The patch of target that this binder covered was a mix of strands and loops, with the edge of a helix at one side. Its side chains included several acids, a few valines, a tyrosine and a couple of lysines. The target was glycine cleavage system H protein from Actinomycetes, and the binder was a helical miniprotein of 92 residues that faced it with its first and third helices.

Target sequence: MSWPGPPTTKGASVYPNDRKYSPDHEWLKEGAPSRVGITAYAATSLDEAVYVELPQVGAVVTAGVACGEIESVKSVSDLVAPASGTVTAVNDSVVDDPKLATDDPHGEGWLYEIEVTTTDDALMDAPAYESFVAELQ

Starting binder: GESEAEYLRRLRRLFIERYEEMLEEGPVAPELAREVREHIRILQNATLEEQKRNYKKTVELLRRLQRAQREYQERERERERERGGGRGRRRR

Structure prediction before any mutation:
Amino acid sequence: MSWPGPPTTKGASVYPNDRKYSPDHEWLKEGAPSRVGITAYAATSLDEAVYVELPQVGAVVTAGVACGEIESVKSVSDLVAPASGTVTAVNDSVVDDPKLATDDPHGEGWLYEIEVTTTDDALMDAPAYESFVAELQ
Amino acid sequence: GESEAEYLRRLRRLFIERYEEMLEEGPVAPELAREVREHIRILQNATLEEQKRNYKKTVELLRRLQRAQREYQERERERERERGGGRGRRRR
């Protein structure tokens, strides 16, 4: 359970270098707008999402503070914001089909978009996050 | 891959197994336990379309069970801290 299998799907083994990663296993891809999702490590740990509770459009979220939940049949995890800012969109495809968040966590399974005011100081680049995850196992 | 029908049947099985596991792990308030057992019967007899229509309720009951279990475990940890912190463990 603690070791994900070899990656065979989109982004499963390689954490994309175009974004930053939090210790709570979420990524922030900065842009206009910035996007947030869970990492492949979190997706493997959850197995298959059956429900998501995303922050509402217009909500103000705070880096390091829980702003939602993602659930599988076996477990519930908090969504902990990797940045402070205002939520500008949620991924309706994930709301309608939560499985997408764990099937394609780095791609089509993104969770929400945010207008960032401040990022979390603990964010890591992909190599640092990979090392961080390796130490957890 | 897996067809929609295969996925829905697998998902039904997973939810029912998890409900039964959580009811056995207990304690679960009698009213919640009755709701969950009734929903198990509904899922067992449902067409796949009926299962889809009940999906919100299926997830809602799982969340209520998980919350009840977390609350019970927290009260038990608090009871143990009270016994351990003041009077030695397992004397009550």
């Amino acid at each position: 359970m603690s070791w994900p299998g070899p990656p065979t799907t989109k982004g499963a083994s390689v954490y994309p270098n175009d974004r930053k990663y939090s210790p709570d296993h979420e990524w922030l891809k900065e842009g206009a707008p910035s996007r947030v999702g869970i990492t492949a490590y979190a997706a493997t740990s959850l197995d298959e999402a059956v429900y998501v509770e995303l922050p509402q459009v217009g909500a103000v979220v705070t880096a390091g503070v829980a702003c939602g939940e993602i659930e599988s049949v076996k477990s519930v995890s908090d969504l902990v914001a990797p940045a402070s800012g205002t939520v500008t969109a949620v991924n309706d495809s994930v709301v309608d089909d939560p499985k997408l968040a764990t099937d394609d966590p780095h791609g089509e399974g993104w969770l929400y978009e945010i207008e960032v005011t401040t990022t979390d100081d603990a964010l890591m680049d992909a190599p640092a996050y990979e090392s961080f995850v390796a130490e957890l196992q | 891959g897996e067809s929609e029908a295969e996925y829905l049947r697998r998902l039904r099985r997973l939810f029912i197994e998890r409900y039964e596991e959580m009811l056995e792990e207990g304690p679960v308030a009698p009213e919640l336990a009755r709701e969950v057992r009734e929903h198990i019967r509904i899922l067992q007899n449902a067409t796949l379309e009926e299962q889809k229509r009940n999906y919100k309720k299926t997830v809602e009951l799982l969340r209520r069970l998980q919350r009840a279990q977390r609350e019970y475990q927290e009260r038990e940890r608090e009871r143990e801290r009270e016994r351990g912190g003041g009077r030695g463990r397992r004397r009550r």

Every structure and every effect on binding described here is a computer prediction, presumably a reasonable guess but never a measurement. Each mutant was built on the working design, meaning the best one so far, and compared with it.

## Mutant 1: positions 14 and 18

Changing leucine 14 to isoleucine and arginine 18 to glycine was predicted to diminish binding. Both original residues sat in the binder's first helix and leaned on the target's Val73, a hydrophobic loop residue. The mutant could not be placed on the target with confidence. Isoleucine branches close to the backbone and glycine has no side chain, so either could have spoiled the packing or weakened the helix.

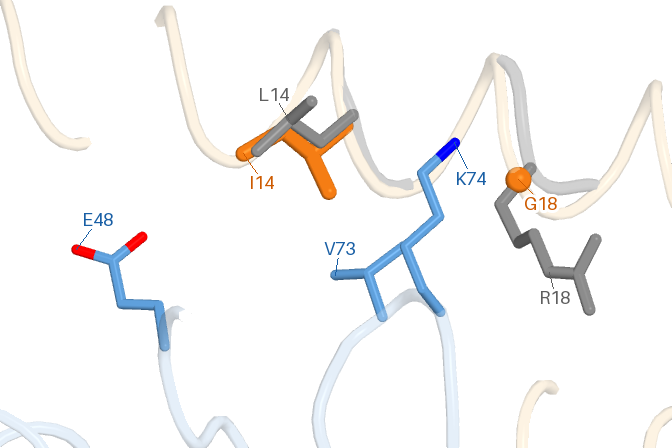
Leucine 14 to isoleucine and arginine 18 to glycine, laid onto the earlier pose near the target's Glu48, Val73 and Lys74, with old side chains gray, new ones orange and target residues blue. Dashes in these pictures mark polar contacts in a single prediction; only those that persist from model to model count as bonds in the text.

## Mutant 2: position 63

Swapping arginine 63 for lysine left computed binding about the same. From the third helix, Arg63 had formed salt bridges with the target's Glu53, Glu69 and Glu71, and had packed against and hydrogen-bonded to its Tyr51. Lysine lost Tyr51 and Glu53 but still paired with Glu69 and Glu71, which apparently sufficed here. The working design kept arginine.

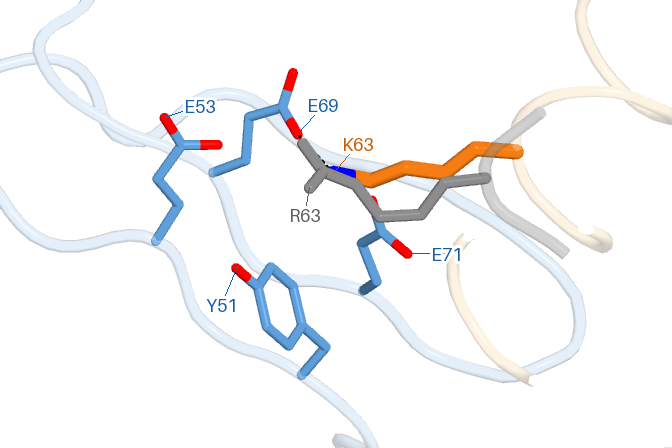
Arginine 63 to lysine, beside the target's Tyr51, Glu53, Glu69 and Glu71.

## Mutant 3: position 7

The predicted effect of tyrosine 7 to arginine was positive. The tyrosine, early in the first helix, had rested against the target's Lys99. Arginine kept that contact and also reached the target's Glu48, packing against it and forming a salt bridge. The new charge pair seemed to outweigh the cost of a positive charge near Lys99. This became the working design.

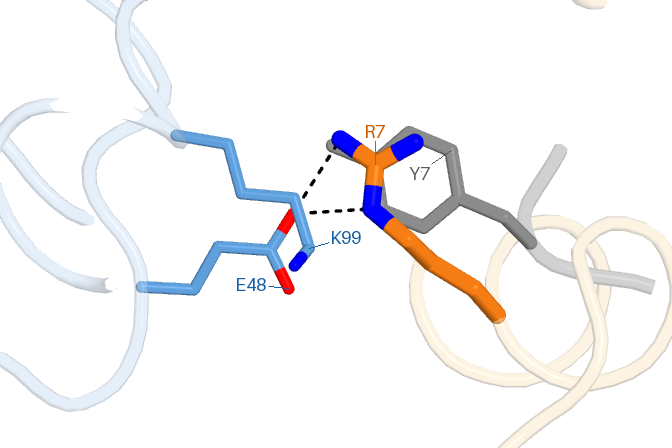
Tyrosine 7 to arginine, with the target's Glu48 and Lys99.

## Mutant 4: positions 14 and 15

Leucine 14 to phenylalanine, together with phenylalanine 15 to tyrosine, brought a large predicted loss. Leu14 had touched the target's Val73, and Phe15 both Val50 and Val73, but the mutant had no reliable binding position. A bulky ring at 14 may have crowded this hydrophobic spot, or a hydroxyl at 15 may have been buried without a partner.

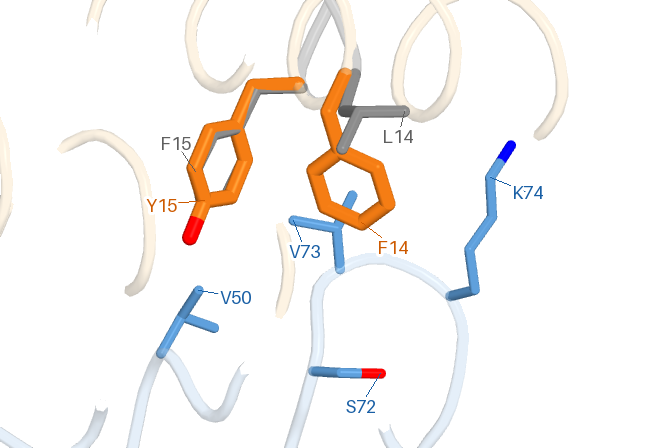
Leucine 14 to phenylalanine and phenylalanine 15 to tyrosine, laid onto the earlier pose by the target's Val50, Ser72, Val73 and Lys74.

## Mutant 5: positions 18 and 55

With arginine 18 changed to aspartate and tyrosine 55 to phenylalanine, computed binding went down sharply. Arg18 had lain against the target's Val73, while Tyr55, in the third helix, had hydrogen-bonded to the backbone of its Val50. No trustworthy complex emerged. Aspartate is short and brings negative charge to an acidic surface, and phenylalanine lacks the hydroxyl for that hydrogen bond, so both were suspects.

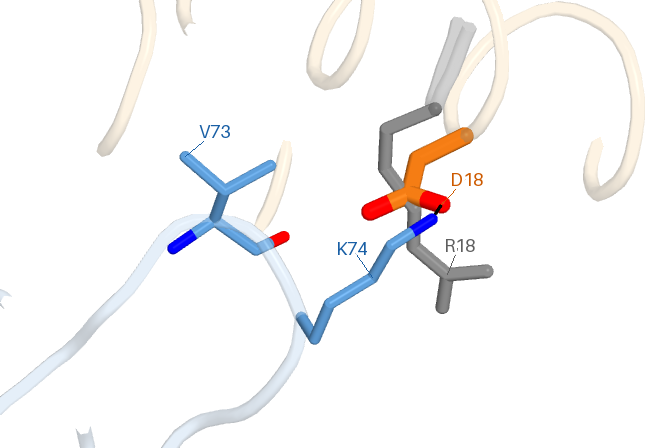
Arginine 18 to aspartate, near the target's Val73 and Lys74.

## Mutant 6: position 63

Mutating arginine 63 to tyrosine made a far poorer predicted binder. The arginine had been paired with the target's Glu53, Glu69 and Glu71, and without it the binder's placement became uncertain. Since lysine had been tolerated, the likely problem was the loss of positive charge facing those acids, perhaps compounded by a rigid ring.

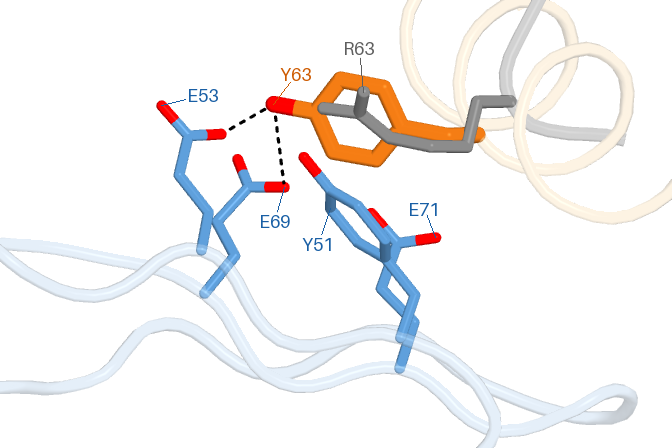
Arginine 63 to tyrosine, shown with the target's Tyr51, Glu53, Glu69 and Glu71.

## Mutant 7: positions 55 and 63

Tyrosine 55 to lysine plus arginine 63 to lysine had a negative predicted effect. Lys55 preserved the hydrogen bond to the backbone of the target's Val50. Lys63 paired with the target's Glu69 and Glu71 and touched Val76, but let go of Tyr51 and Glu53. Elsewhere, the binder's Leu11 met Val50 and its Val59 met Glu71, while Arg7 stopped packing on Glu48. Lys63 alone had been neutral earlier, which hinted that losing the ring at 55 mattered, though the two mutations may have interacted.

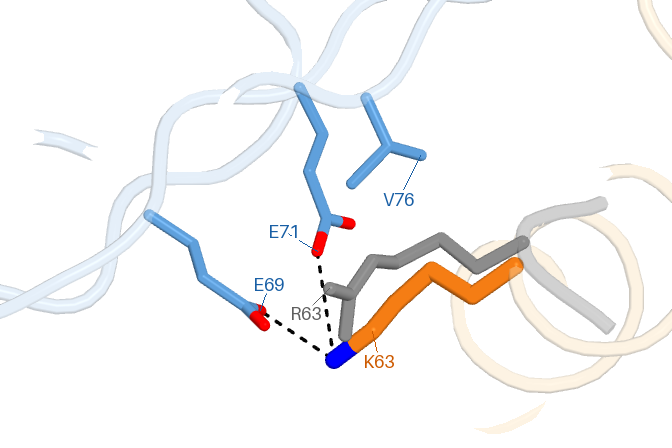
Arginine 63 to lysine, with the old binder laid onto the new pose by the target's Glu69, Glu71 and Val76.

## Mutant 8: positions 11 and 59

A steep predicted loss followed from leucine 11 to lysine and valine 59 to isoleucine. Leu11, in the first helix, had only grazed the target's Glu48, Val50 and Val73, and Val59, in the third, had sat against its Tyr51. The mutant's position on the target was left unresolved. A charge beside the valines or extra bulk against the tyrosine could each have been responsible.

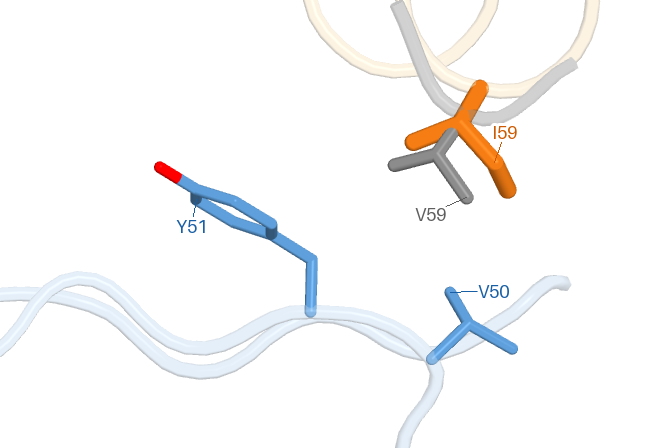
Valine 59 to isoleucine, next to the target's Val50 and Tyr51.

## Mutant 9: positions 7 and 18

Arginine 7 to methionine and arginine 18 to glutamine were together predicted to diminish binding greatly. Methionine could not replace Arg7's salt bridge to the target's Glu48, and glutamine was shorter than the arginine that had covered its Val73. No dependable arrangement was found. Removing two positive charges opposite an acidic surface was a plausible cause, but their shares could not be separated.

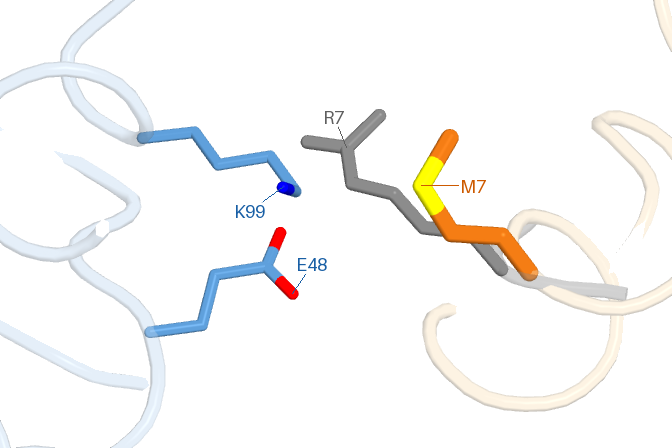
Arginine 7 to methionine, laid onto the earlier pose near the target's Glu48 and Lys99.

## Mutant 10: positions 22 and 55

Methionine 22 to leucine, combined with tyrosine 55 to phenylalanine, gave a better predicted binder. Position 22, in the first helix, made no lasting contact with the target before or after. Phe55 traded the hydrogen bond to the target's Val50 backbone for packing against that residue, a natural match for a nonpolar ring. The binder's Arg10 also gained a salt bridge with the target's Asp47 and Leu11 settled against Glu48, while Leu62 slipped off Val73.

Neither mutation could be credited alone, and both entered the working design. Phe55 was evidently acceptable, which made Asp18 the likelier culprit in mutant 5.

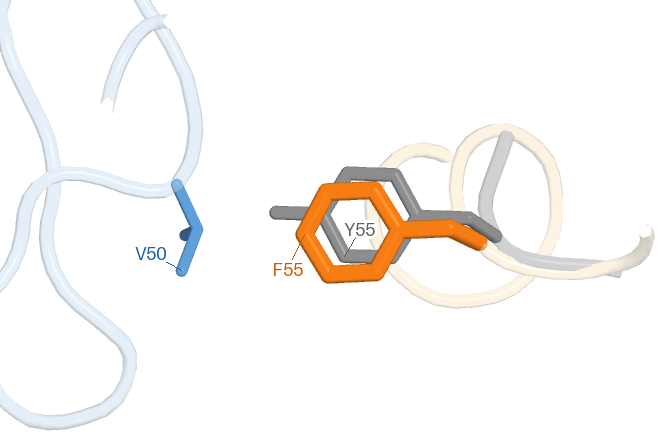
Tyrosine 55 to phenylalanine, beside the target's Val50.

## Mutant 11: positions 18 and 63

Computed binding fell a long way with arginine 18 to serine and arginine 63 to tyrosine. These removed a long side chain from the target's Val73 and a positive charge from its glutamate cluster, leaving no convincing binding geometry. Tyr63 alone had already been very damaging, so this said little about Ser18.

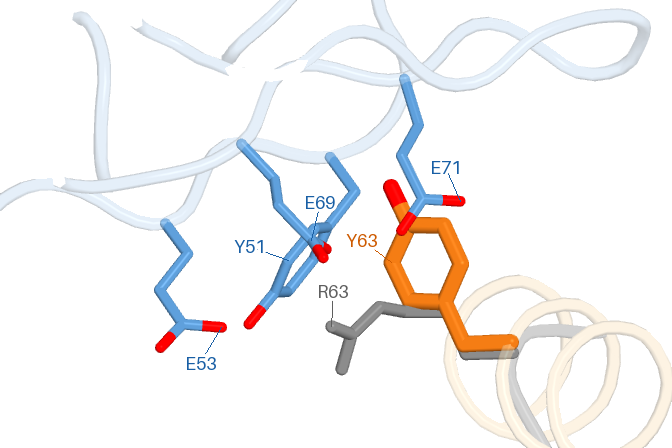
Arginine 63 to tyrosine, laid onto the earlier pose among the target's Tyr51, Glu53, Glu69 and Glu71.

## Mutant 12: position 7

Reversing a charge, arginine 7 to glutamate, had a strongly negative predicted effect. The glutamate formed a salt bridge with the target's Lys99, but it now sat close to the like-charged Glu48, and the binder's Leu11 lost its contact there too. Position 7 lay between opposite charges, and taken with mutant 3, this suggested that Glu48 was the more important one to complement.

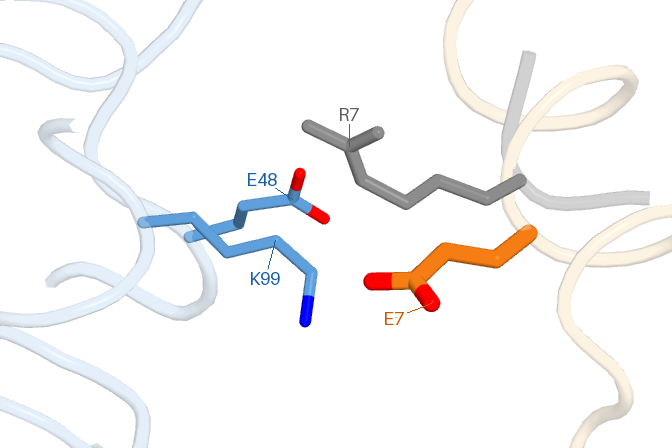
Arginine 7 to glutamate, with the target's Glu48 and Lys99.

## Mutant 13: position 15

Phenylalanine 15 to valine produced a predicted loss. The ring had spanned the target's Val50 and Val73, whereas valine reached only Val73, and the binder's Arg7 no longer packed on Glu48. Being hydrophobic was apparently not enough at this position without the size to fill the space.

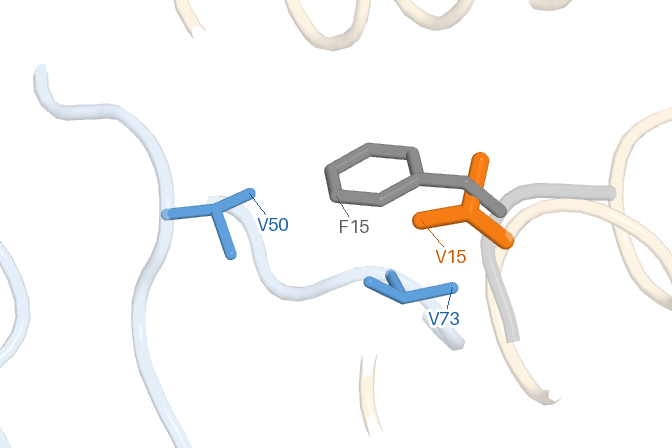
Phenylalanine 15 to valine, near the target's Val50 and Val73.

## Mutant 14: position 66

Glutamine 66 to arginine was predicted to boost binding. The glutamine, in the third helix, had only brushed the target's Glu71, Val73 and Val76. Arginine formed a salt bridge with Glu71, hydrogen-bonded to the backbone of Ser72 and Val73, and packed on Val76. Its long stem and positive, hydrogen-donating tip seemed well suited to an acid beside exposed backbone. The binder's Leu62 also returned to Val73, although Arg63 lost its bridge to Glu69. Arg66 joined the working design.

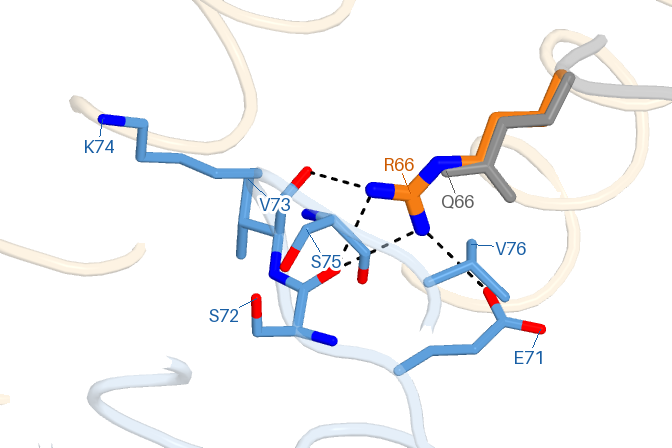
Glutamine 66 to arginine, along the target's stretch from Glu71 to Val76.

## Mutant 15: position 63

On this background, arginine 63 to lysine made a poorer predicted binder. Both residues packed on the target's Tyr51 and Glu71 and paired with Glu71, and lysine even added a salt bridge to Glu69. The contacts therefore did not explain the drop. A swap that had been neutral in mutant 2 did not stay neutral once the rest of the binder had changed.

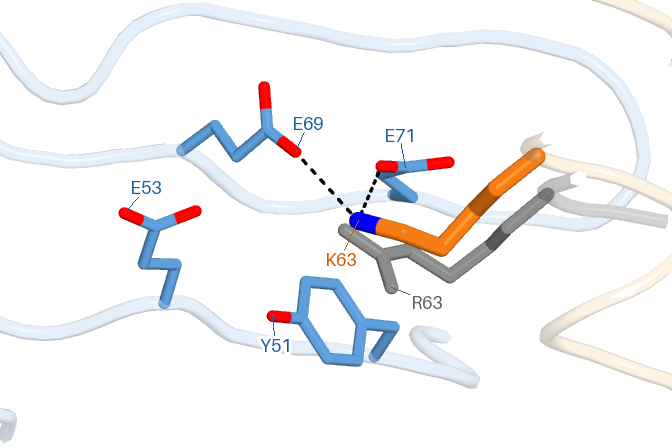
Arginine 63 to lysine, facing the target's Tyr51, Glu53, Glu69 and Glu71.

## Mutant 16: positions 15 and 63

Pairing phenylalanine 15 to leucine with arginine 63 to lysine led to a large predicted loss. In the working design, Phe15 rested on the target's Val73 and Arg63 on its Tyr51 and Glu71, but the mutant could not be positioned reliably. Lys63 alone had cost less, so the smaller side chain at 15 probably added to the damage.

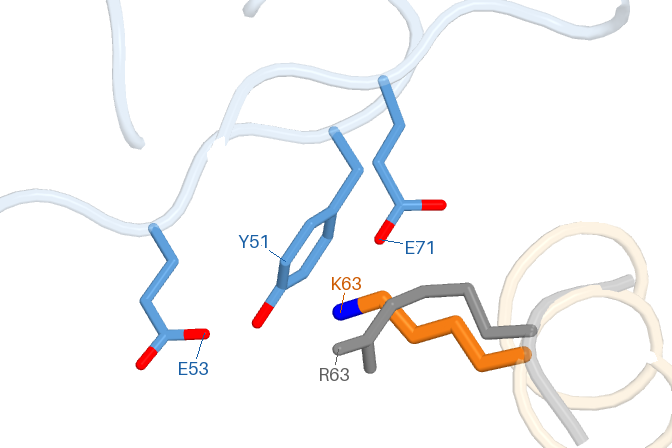
Arginine 63 to lysine, laid onto the earlier pose by the target's Tyr51, Glu53 and Glu71.

## Mutant 17: position 66

Computed binding went down when arginine 66 was changed to phenylalanine. The ring packed on the target's Lys74, Ser75 and Val76, but could make neither the salt bridge to Glu71 nor the backbone hydrogen bonds. The binder's Arg18 gained a hydrogen bond to the Lys74 backbone and its Arg67 paired with Glu69, while Arg7 loosened from Glu48 and Arg10 lost Asp47. The new contacts seemed not to repay the polar ones given up.

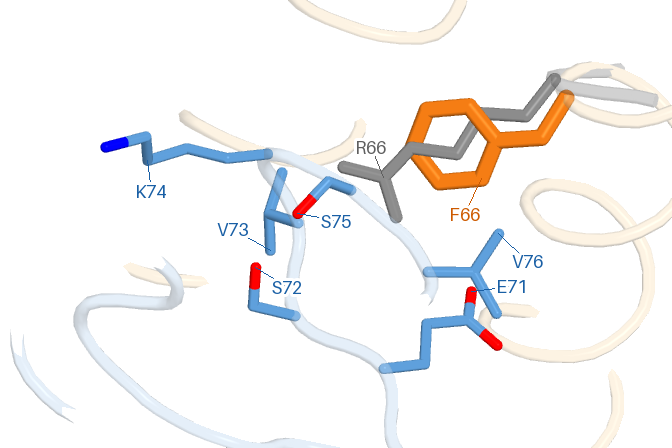
Arginine 66 to phenylalanine, with the old binder laid onto the new pose along the target's Glu71 to Val76.

## Mutant 18: position 15

For phenylalanine 15 to glutamate, the predicted effect was negative. Glutamate still touched the target's Val73, but the binder's Leu62 came away from that valine and Arg10 lost its salt bridge to Glu48. A charged group was probably a poor substitute for a broad nonpolar ring in this hydrophobic spot.

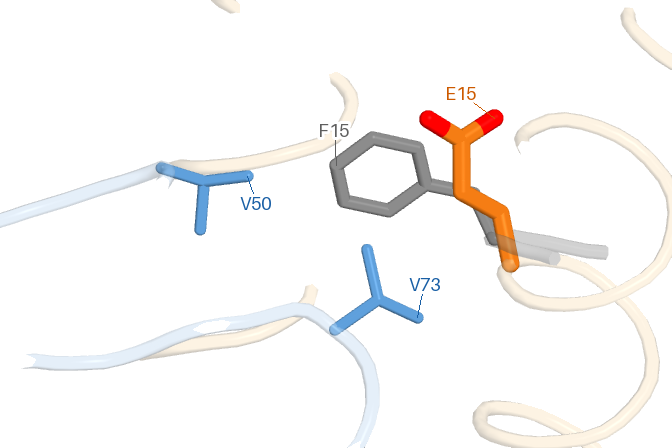
Phenylalanine 15 to glutamate, beside the target's Val50 and Val73.

## Mutant 19: position 58

Threonine 58 to tyrosine made essentially no difference to predicted binding. Neither residue at this third-helix position held a stable contact with the target, so the larger side chain presumably had nothing to grip. The working design kept threonine.

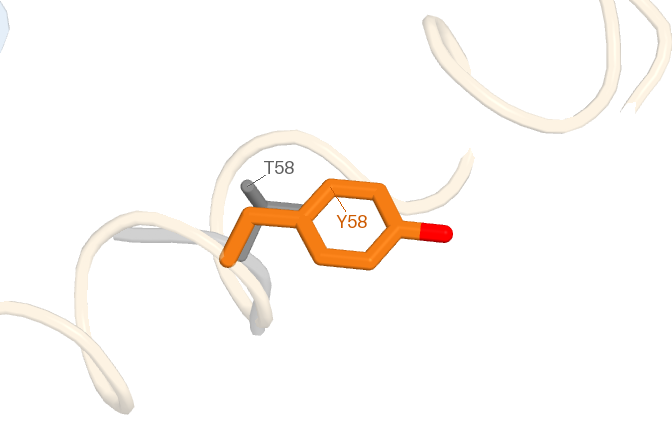
Threonine 58 to tyrosine, with no target residue close enough to be drawn.

## What this target wanted

The best design overall was mutant 14, a far better predicted binder than the start, with a confidently modelled interface. It carried tyrosine 7 to arginine, methionine 22 to leucine, tyrosine 55 to phenylalanine and glutamine 66 to arginine.

Final binder: GESEAERLRRLRRLFIERYEELLEEGPVAPELAREVREHIRILQNATLEEQKRNFKKTVELLRRLRRAQREYQERERERERERGGGRGRRRR

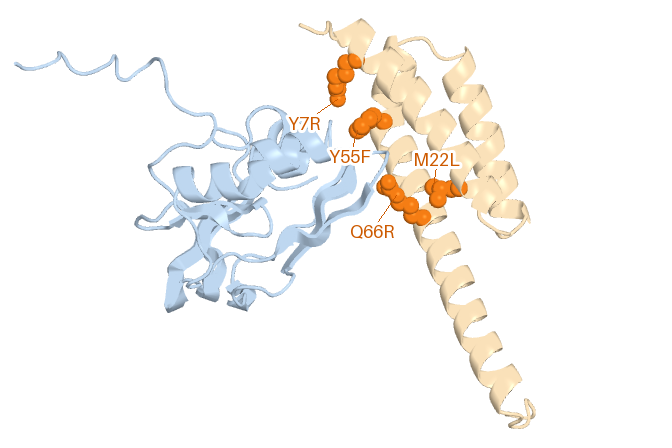
The whole final complex, with the target pale blue, the binder pale orange and the side chains that differ from the start as orange spheres.

The predictions favored a hydrophobic center flanked by positive charge. In the center, the binder's Leu14, Phe15, Leu62 and Arg18 gathered around the target's Val73, while Phe55 and Val59 covered its Val50 and Tyr51. Phenylalanine was preferred over everything tried at 15. Every mutant that altered 11, 14, 18 or 59 did worse, though each carried a second mutation, so the case for keeping those residues was less direct.

On one flank, the predictions favored arginine at binder position 7, working with Arg10 against the target's Asp47 and Glu48. On the other, they favored arginines at 63 and 66 around the target's Glu71, with Arg66 also bonding to the backbone of Ser72 and Val73. Lysine at 63 was at best neutral. The changes to avoid were an acid at 7, a small or acidic side chain at 15, and an aromatic ring in place of the arginine at 63 or 66.